Side-chain edits in a minibinder against a Cellvibrio VOC domain-containing protein

The starting design was a 73-residue minibinder that lay against a strand and a helix of its target, a VOC domain-containing protein from an unclassified Cellvibrio. All structures and changes in binding described here were computed, and none was checked by experiment.

Target sequence: MRWQSLSVKDPIESAKRYQRLFSAHVMELKNTLGESSFYMNLGGACLKLAAAPCVNADSQQRIELRMKEKDIFSIVDSLIQARELFQIESTTGNLFYTDVDGNIFEIVCIK

Starting design: QKALTYDKLKELLKNFPIGVIIVFIDDDGEPYIEIELRYPDGSTEVYAQKLSSDDRELIKFLYEAIYEIIKRN

This is the structural model for those sequences.
Amino acid sequence: MRWQSLSVKDPIESAKRYQRLFSAHVMELKNTLGESSFYMNLGGACLKLAAAPCVNADSQQRIELRMKEKDIFSIVDSLIQARELFQIESTTGNLFYTDVDGNIFEIVCIK
Amino acid sequence: QKALTYDKLKELLKNFPIGVIIVFIDDDGEPYIEIELRYPDGSTEVYAQKLSSDDRELIKFLYEAIYEIIKRN
């Protein structure tokens, strides 16, 4: 299993956001110096939240998440309640969310 | 950019146009709904409305549109 690094300015804040928006199970692991790393399995993706203090608006990490219909409805509700911008493409039903760091989550419905 | 009314949203739910539904935040911190319709000739039409806390019926219809788009695909 390979963990894909997801570049974020603030891993703690991003972990909180993804927990709220995606109901993500975020694992915190500490090294021997007490430094935290954050990992999540979500929609078939294995992601490590990697601190990147200089994330510009041109960052273009795209993450495909494969989720069941019920989970997508839950994410939609969470995005609306959080007043987050998202898009749904009517011809495919795919949901697109771009976070504050410019990471694009494409959420595809599976049966 | 045209105002989004309840009657227009109900019409859109029945016809399910080719397009993208964009749901929102605006820069003023008030919720904002935008629907972009994409027609087969490549032209687009945008309907937009700022939401107040009293727009529960419009929000309900938005949920119905989103759910139908996801379910039909």

The binder's first strand ran beside the target strand around Phe86 and Gln87, with binder Gly19 hydrogen-bonded to target Ser90. Its second helix set Tyr63, Ile66, Tyr67 and Ile70 against a surface formed by target Phe73, Val76, Asp77 and Ile80. Each step edited the baseline, meaning the best design so far, and was compared with it.

Step 1. I21V, P31K and R72K were predicted to be harmful. No reliable pose emerged, so the new contacts were unknown. Binder Ile21 had only grazed the target strand, Pro31 had rested on target Arg83, and Arg72 had bonded to the target Ser90 backbone. A lysine near Arg83 may have introduced charge repulsion.

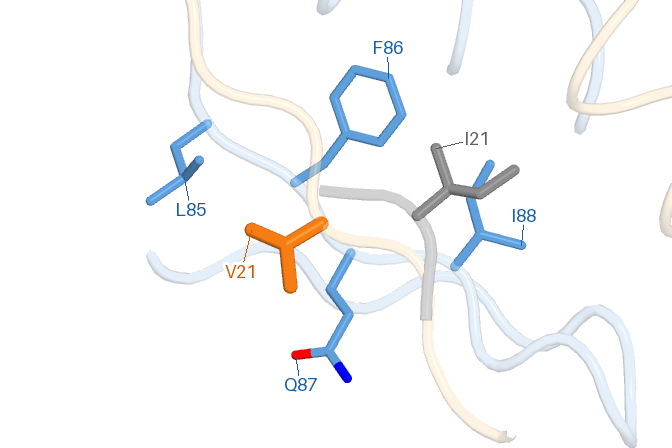
I21V beside target Leu85 to Ile88, with the old side chain gray, the new one orange and target residues blue. Only one of the repeated predictions is pictured each time, with dashes for its possible hydrogen bonds; the text counts only contacts that most of the models share.

Step 2. With I18T, I22N and I69H, predicted affinity fell. The three binder isoleucines had touched target Thr91, Gln87 and Ser90, respectively. More polar replacements may have weakened this packing, although the variant could not be placed with confidence.

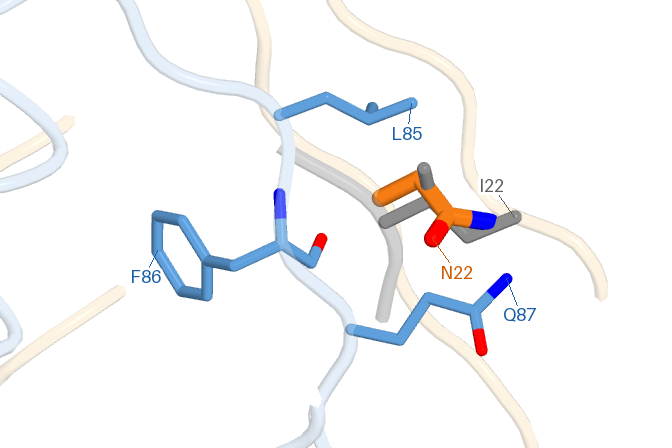
I22N, overlaid on the earlier pose, near target Leu85, Phe86 and Gln87.

Step 3. F24L, I69V and K71E gave a predicted loss, again without a trustworthy pose. Binder Phe24 had scarcely reached the target, while Ile69 had met target Ser90 and Lys71 target Phe73. The new glutamate may have been repelled by nearby target Glu69.

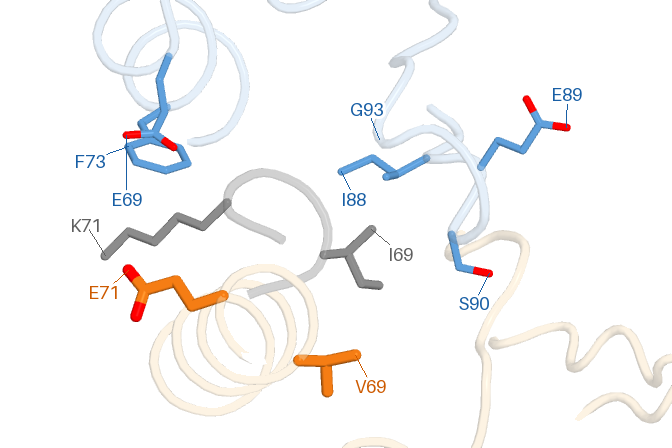
I69V and K71E, overlaid on the earlier pose, near target Glu69, Phe73, Ile88 and Ser90.

Step 4. The variant carrying Y67F and N73F was predicted to bind worse, and its placement was uncertain. Binder Tyr67 had leaned on target Phe73. The binder's terminal Asn73 had touched target Thr92 and Gly93 and bonded to the Ser90 backbone, which a phenylalanine side chain could not do.

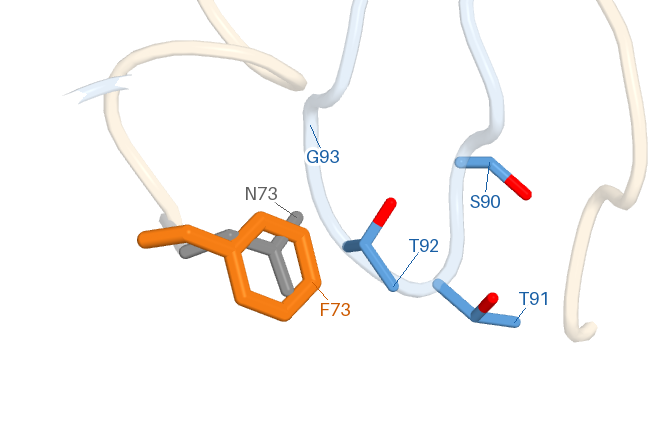
N73F beside the target loop from Ser90 to Gly93.

Step 5. Predicted affinity also fell with V23T and N73S, which yielded no dependable pose. Threonine added a hydroxyl where binder Val23 had packed against target Phe86, and serine may have been too short to replace binder Asn73 at the target loop. The starting design remained the baseline.

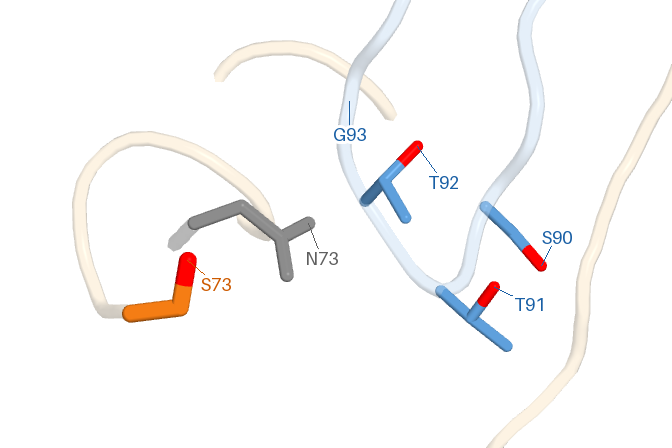
N73S, overlaid on the earlier pose, near target Ser90 to Gly93.

Step 6. G19V, I25K and Y63R produced a predicted gain and formed the new baseline. In the binder helix, Arg63 replaced tyrosine's hydrogen bond to target Asp77 with a salt bridge and still touched target Ile80. Binder Tyr67 gained contacts with target Val76 and Asp77, and Ile70 with target Ile88. In the binder strand, Val19 lacked glycine's bonds to target Ser90, and position 25 lost contact with target Arg83. The charge pair was a plausible cause, though it was not tested alone.

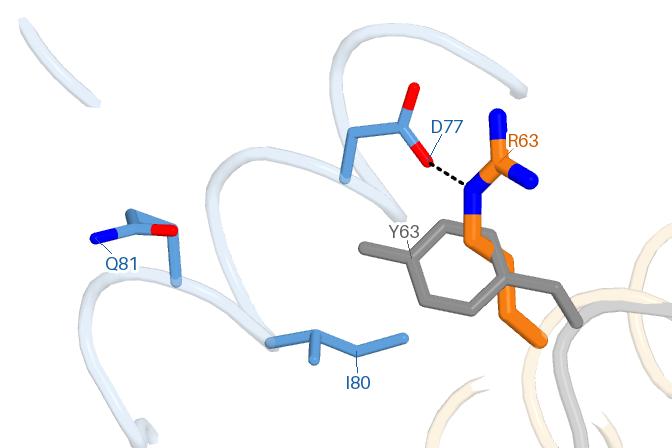
Y63R beside target Asp77, Ile80 and Gln81.

Step 7. I69V alone was predicted to be harmless, and the baseline stood. Like isoleucine, valine in this binder helix position packed against target Ile88 and Ser90, suggesting that the extra methyl group mattered little.

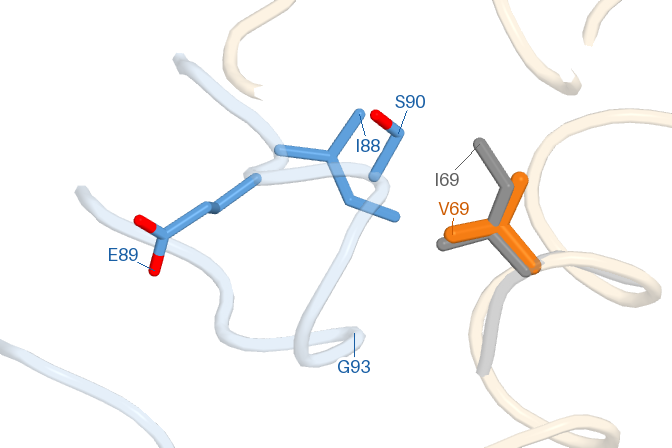
I69V near target Ile88, Glu89, Ser90 and Gly93.

Step 8. V19L, F24V and R63W were together predicted to bind worse. Binder Trp63 spread over target Phe73, Val76 and Asp77 but gave up the salt bridge, and binder Tyr67 lost its contacts with Val76 and Asp77. Binder Leu19 made a backbone bond to target Ser90, position 24 moved from target Arg83 to Leu85, and Lys71 paired with target Glu69. These additions apparently did not offset the losses around Asp77.

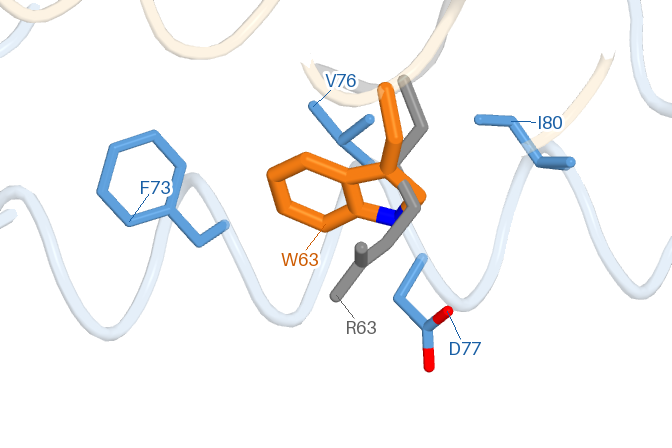
R63W against target Phe73, Val76, Asp77 and Ile80.

Step 9. Predicted affinity rose with the single edit I22K, which was carried forward. Binder Ile22 had only brushed target Leu85 and Phe86, whereas lysine lay against target Gln87. Binder Val23 gained a backbone hydrogen bond with target Phe86, and Leu62 took over from Arg63 against target Ile80. A long, flexible side chain with a polar tip may have suited the glutamine and let the strands pair more closely.

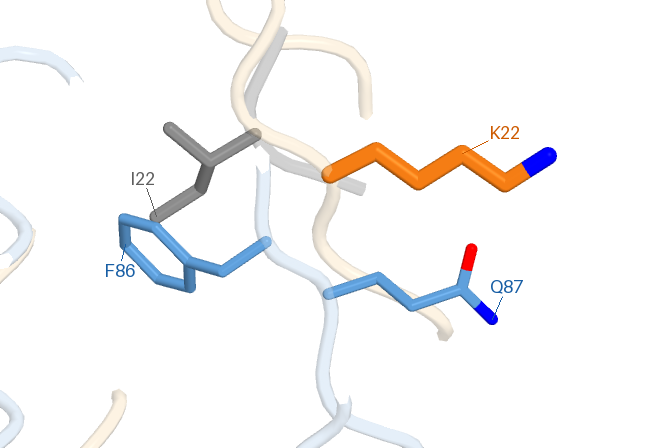
I22K near target Phe86 and Gln87, with the old binder overlaid on the new pose.

Step 10. P31Y with R72Q led to a predicted loss. Tyr31, in the binder's second strand, touched target Arg83 as proline had, and neither residue at binder position 72 made a lasting contact. Binder Lys25 lost its packing on Arg83, and Tyr67 its packing on target Asp77. The contacts did not reveal which edit was responsible.

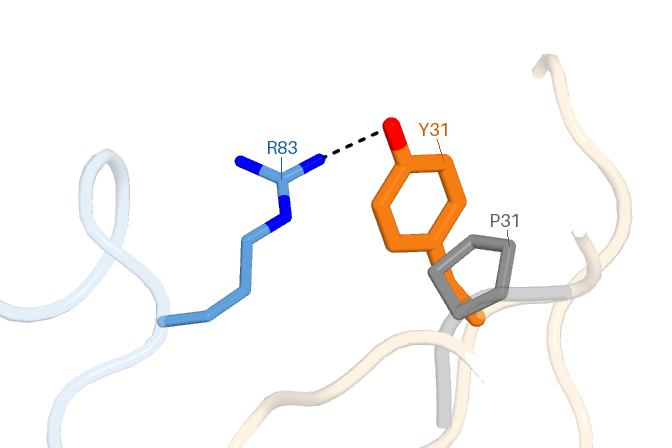
P31Y beside target Arg83, with the old binder overlaid on the new pose.

Step 11. I21H, S53A and I70V caused a large predicted loss. Binder Ile21 had packed on target Ile88 and paired with its backbone, but histidine touched target Phe86 instead. Binder Val70 kept target Phe73 while exchanging Ile88 for target Ile72 and Cys109, and loop position 53 lost a marginal contact with target Arg83. The backbone bonds to target Ser90 passed from binder Val19 to Pro17, suggesting that the strand pairing had slipped.

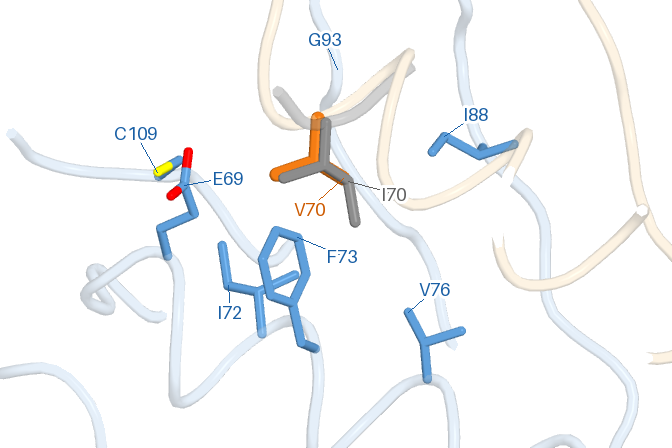
I70V among target Ile72, Phe73, Ile88 and Cys109.

Step 12. The combination of I18P, L51V and Y67E was predicted to be harmful. Binder Tyr67 had covered target Phe73, Val76 and Asp77 and hydrogen-bonded to Asp77 and the Phe73 backbone. Glutamate kept only the Phe73 packing, and its charge probably suited this greasy, acidic patch poorly. Binder Pro18 still touched target Thr91, but the shorter Val51 no longer reached target Arg83.

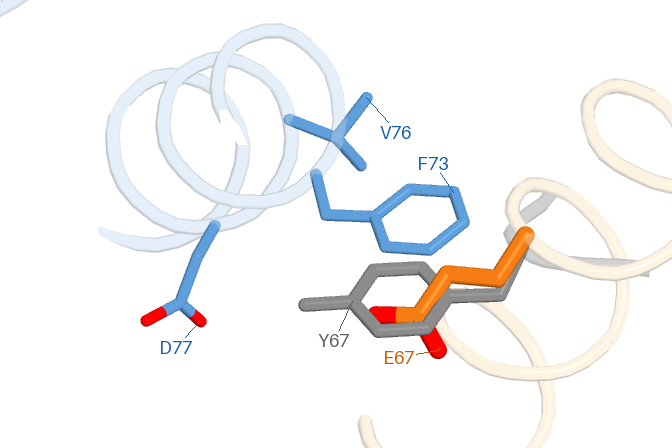
Y67E near target Phe73, Val76 and Asp77.

Step 13. Y67F alone left predicted affinity about the same and was not adopted. The binder's ring stayed on target Phe73 and Val76 while both hydrogen bonds disappeared. The ring therefore seemed to matter more than the hydroxyl, which also cast suspicion on N73F in step 4.

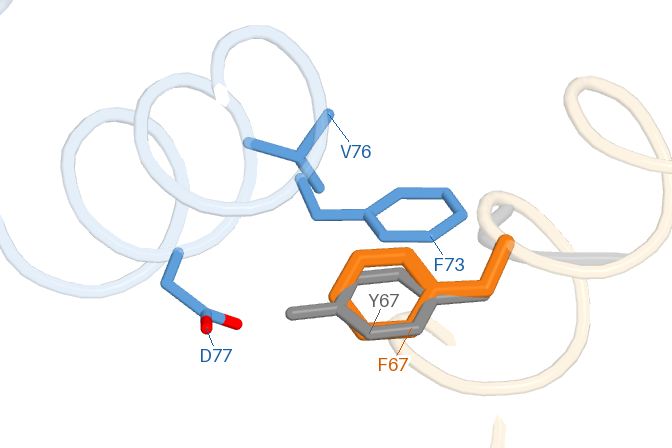
Y67F near target Phe73, Val76 and Asp77.

Step 14. Predicted affinity fell with K22L, K25E and K71E. Binder Glu71 still touched target Phe73 but brought a like charge close to target Glu69, and Glu25 lost lysine's contact with target Arg83. Binder Leu22 packed on target Leu85 and Gln87, yet the flanking backbone bonds to target Ile88 and Phe86 vanished. Repulsion and poorer strand pairing may both have contributed.

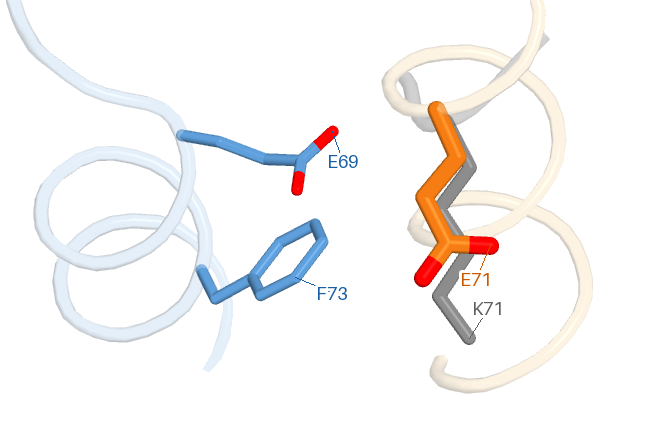
K71E beside target Glu69 and Phe73.

Step 15. V23A and P31Y were predicted to be helpful, and both entered the baseline. Binder Ala23 preserved valine's packing and backbone bond with target Phe86. Binder Tyr31 extended beyond target Arg83 to touch Glu84 and hydrogen-bond to its backbone, while the binder Leu51 backbone bonded to Arg83. Since P31Y had accompanied a loss in step 10, its value appeared to depend on context. The smaller alanine may have allowed the ring to settle closer.

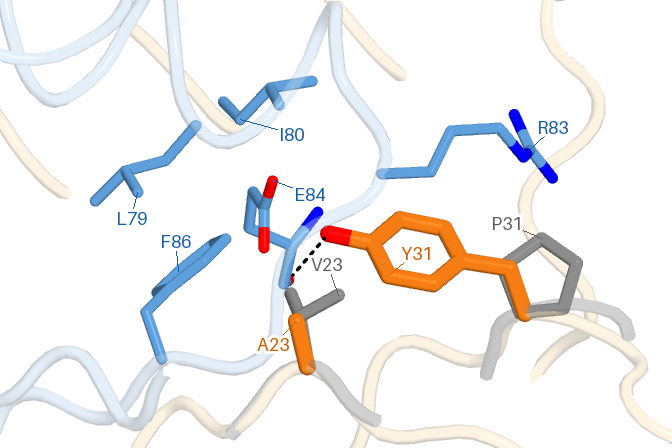
V23A and P31Y near target Arg83, Glu84 and Phe86.

Step 16. With V20F and I21V, predicted affinity fell sharply. Binder Val20 had spanned target Gln87 and Glu89, but phenylalanine touched only Glu89, and the salt bridge from binder Arg38 to Glu89 disappeared. Binder Tyr31 and Leu51 also lost contacts with the target loop. Because binder Val21 kept its backbone bond to target Ile88, crowding by the new ring was a plausible explanation.

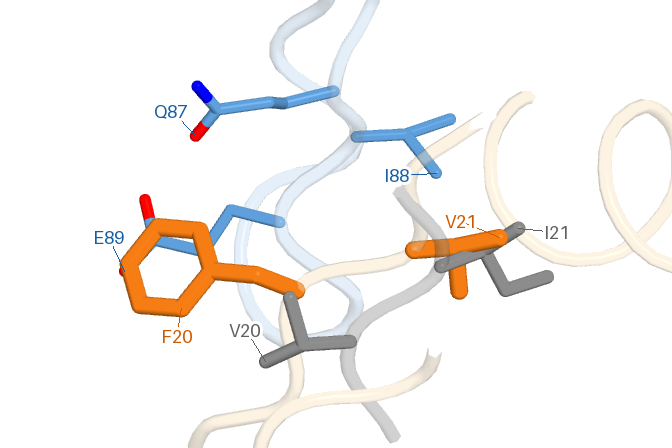
V20F and I21V along target Gln87, Ile88 and Glu89.

Step 17. V20F, L58W and I70R were predicted to bind far worse. Binder Phe20 hardly met the target strand, and the Arg38 bridge to target Glu89 was lost again. Binder Arg70 left target Phe73 and Ile88 for Cys109 and the Gly93 backbone, as might be expected of a charge avoiding a hydrophobic patch. Binder position 58 had no consistent target contact before or after.

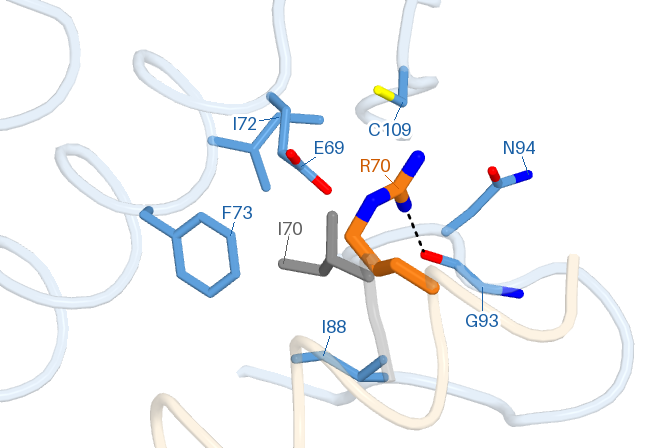
I70R among target Phe73, Ile88, Gly93 and Cys109.

Step 18. A large predicted loss followed I21V, L58W and I69V. Binder Val21 touched target Ile88 but lacked the backbone bond, and binder Tyr31 lost its hold on target Glu84. Binder Val69 kept its contacts and had been neutral alone, which pointed to the other edits. Trp58 made no steady target contact, though its bulk might have disturbed the binder's own fold.

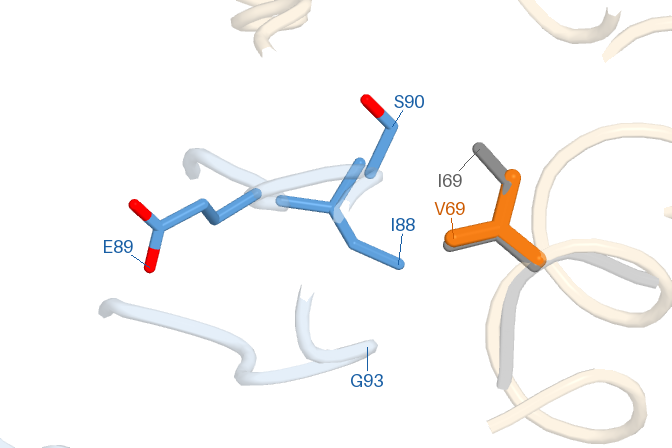
I69V beside target Ile88, Glu89, Ser90 and Gly93.

The best design overall came from step 15 and carried G19V, I22K, V23A, I25K, P31Y and Y63R. It had a confidently modelled interface and was predicted to bind far better than the starting design.

Final design: QKALTYDKLKELLKNFPIVVIKAFKDDDGEYYIEIELRYPDGSTEVYAQKLSSDDRELIKFLREAIYEIIKRN

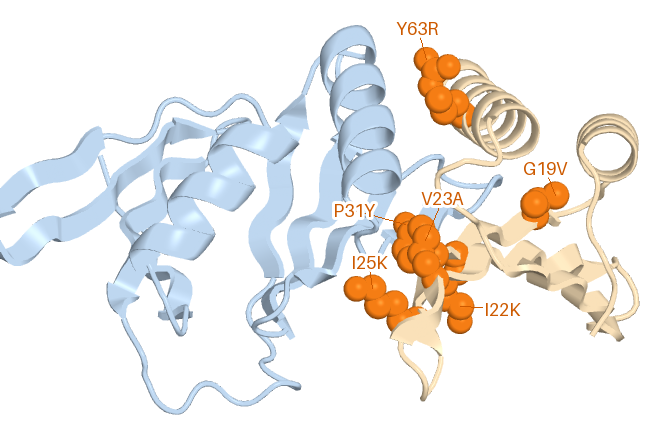
The final complex, with the target pale blue, the binder pale orange and the side chains that differ from the start as orange spheres.

The predictions favored a binder strand whose positions 19, 21 and 23 paired with the backbone of target Ser90, Ile88 and Phe86. Along it, they favored valine at 20, isoleucine at 21, lysine at 22 facing target Gln87, and alanine at 23 together with a tyrosine at 31 that reached target Glu84. On the binder helix, they favored aliphatic residues at 66, 69 and 70 around target Ile88, and an aromatic ring at 67 over target Phe73 and Val76. Binder Arg63 and Arg38 complemented target Asp77 and Glu89, and Asn73 met the target Ser90 backbone.

The features to avoid were inferred from combined edits and were therefore less certain. Predicted losses accompanied bulky rings at binder positions 20 and 58, tryptophan at 63, glutamate at 67 or 71, and every replacement tried for binder Ile21, Ile70 or Asn73.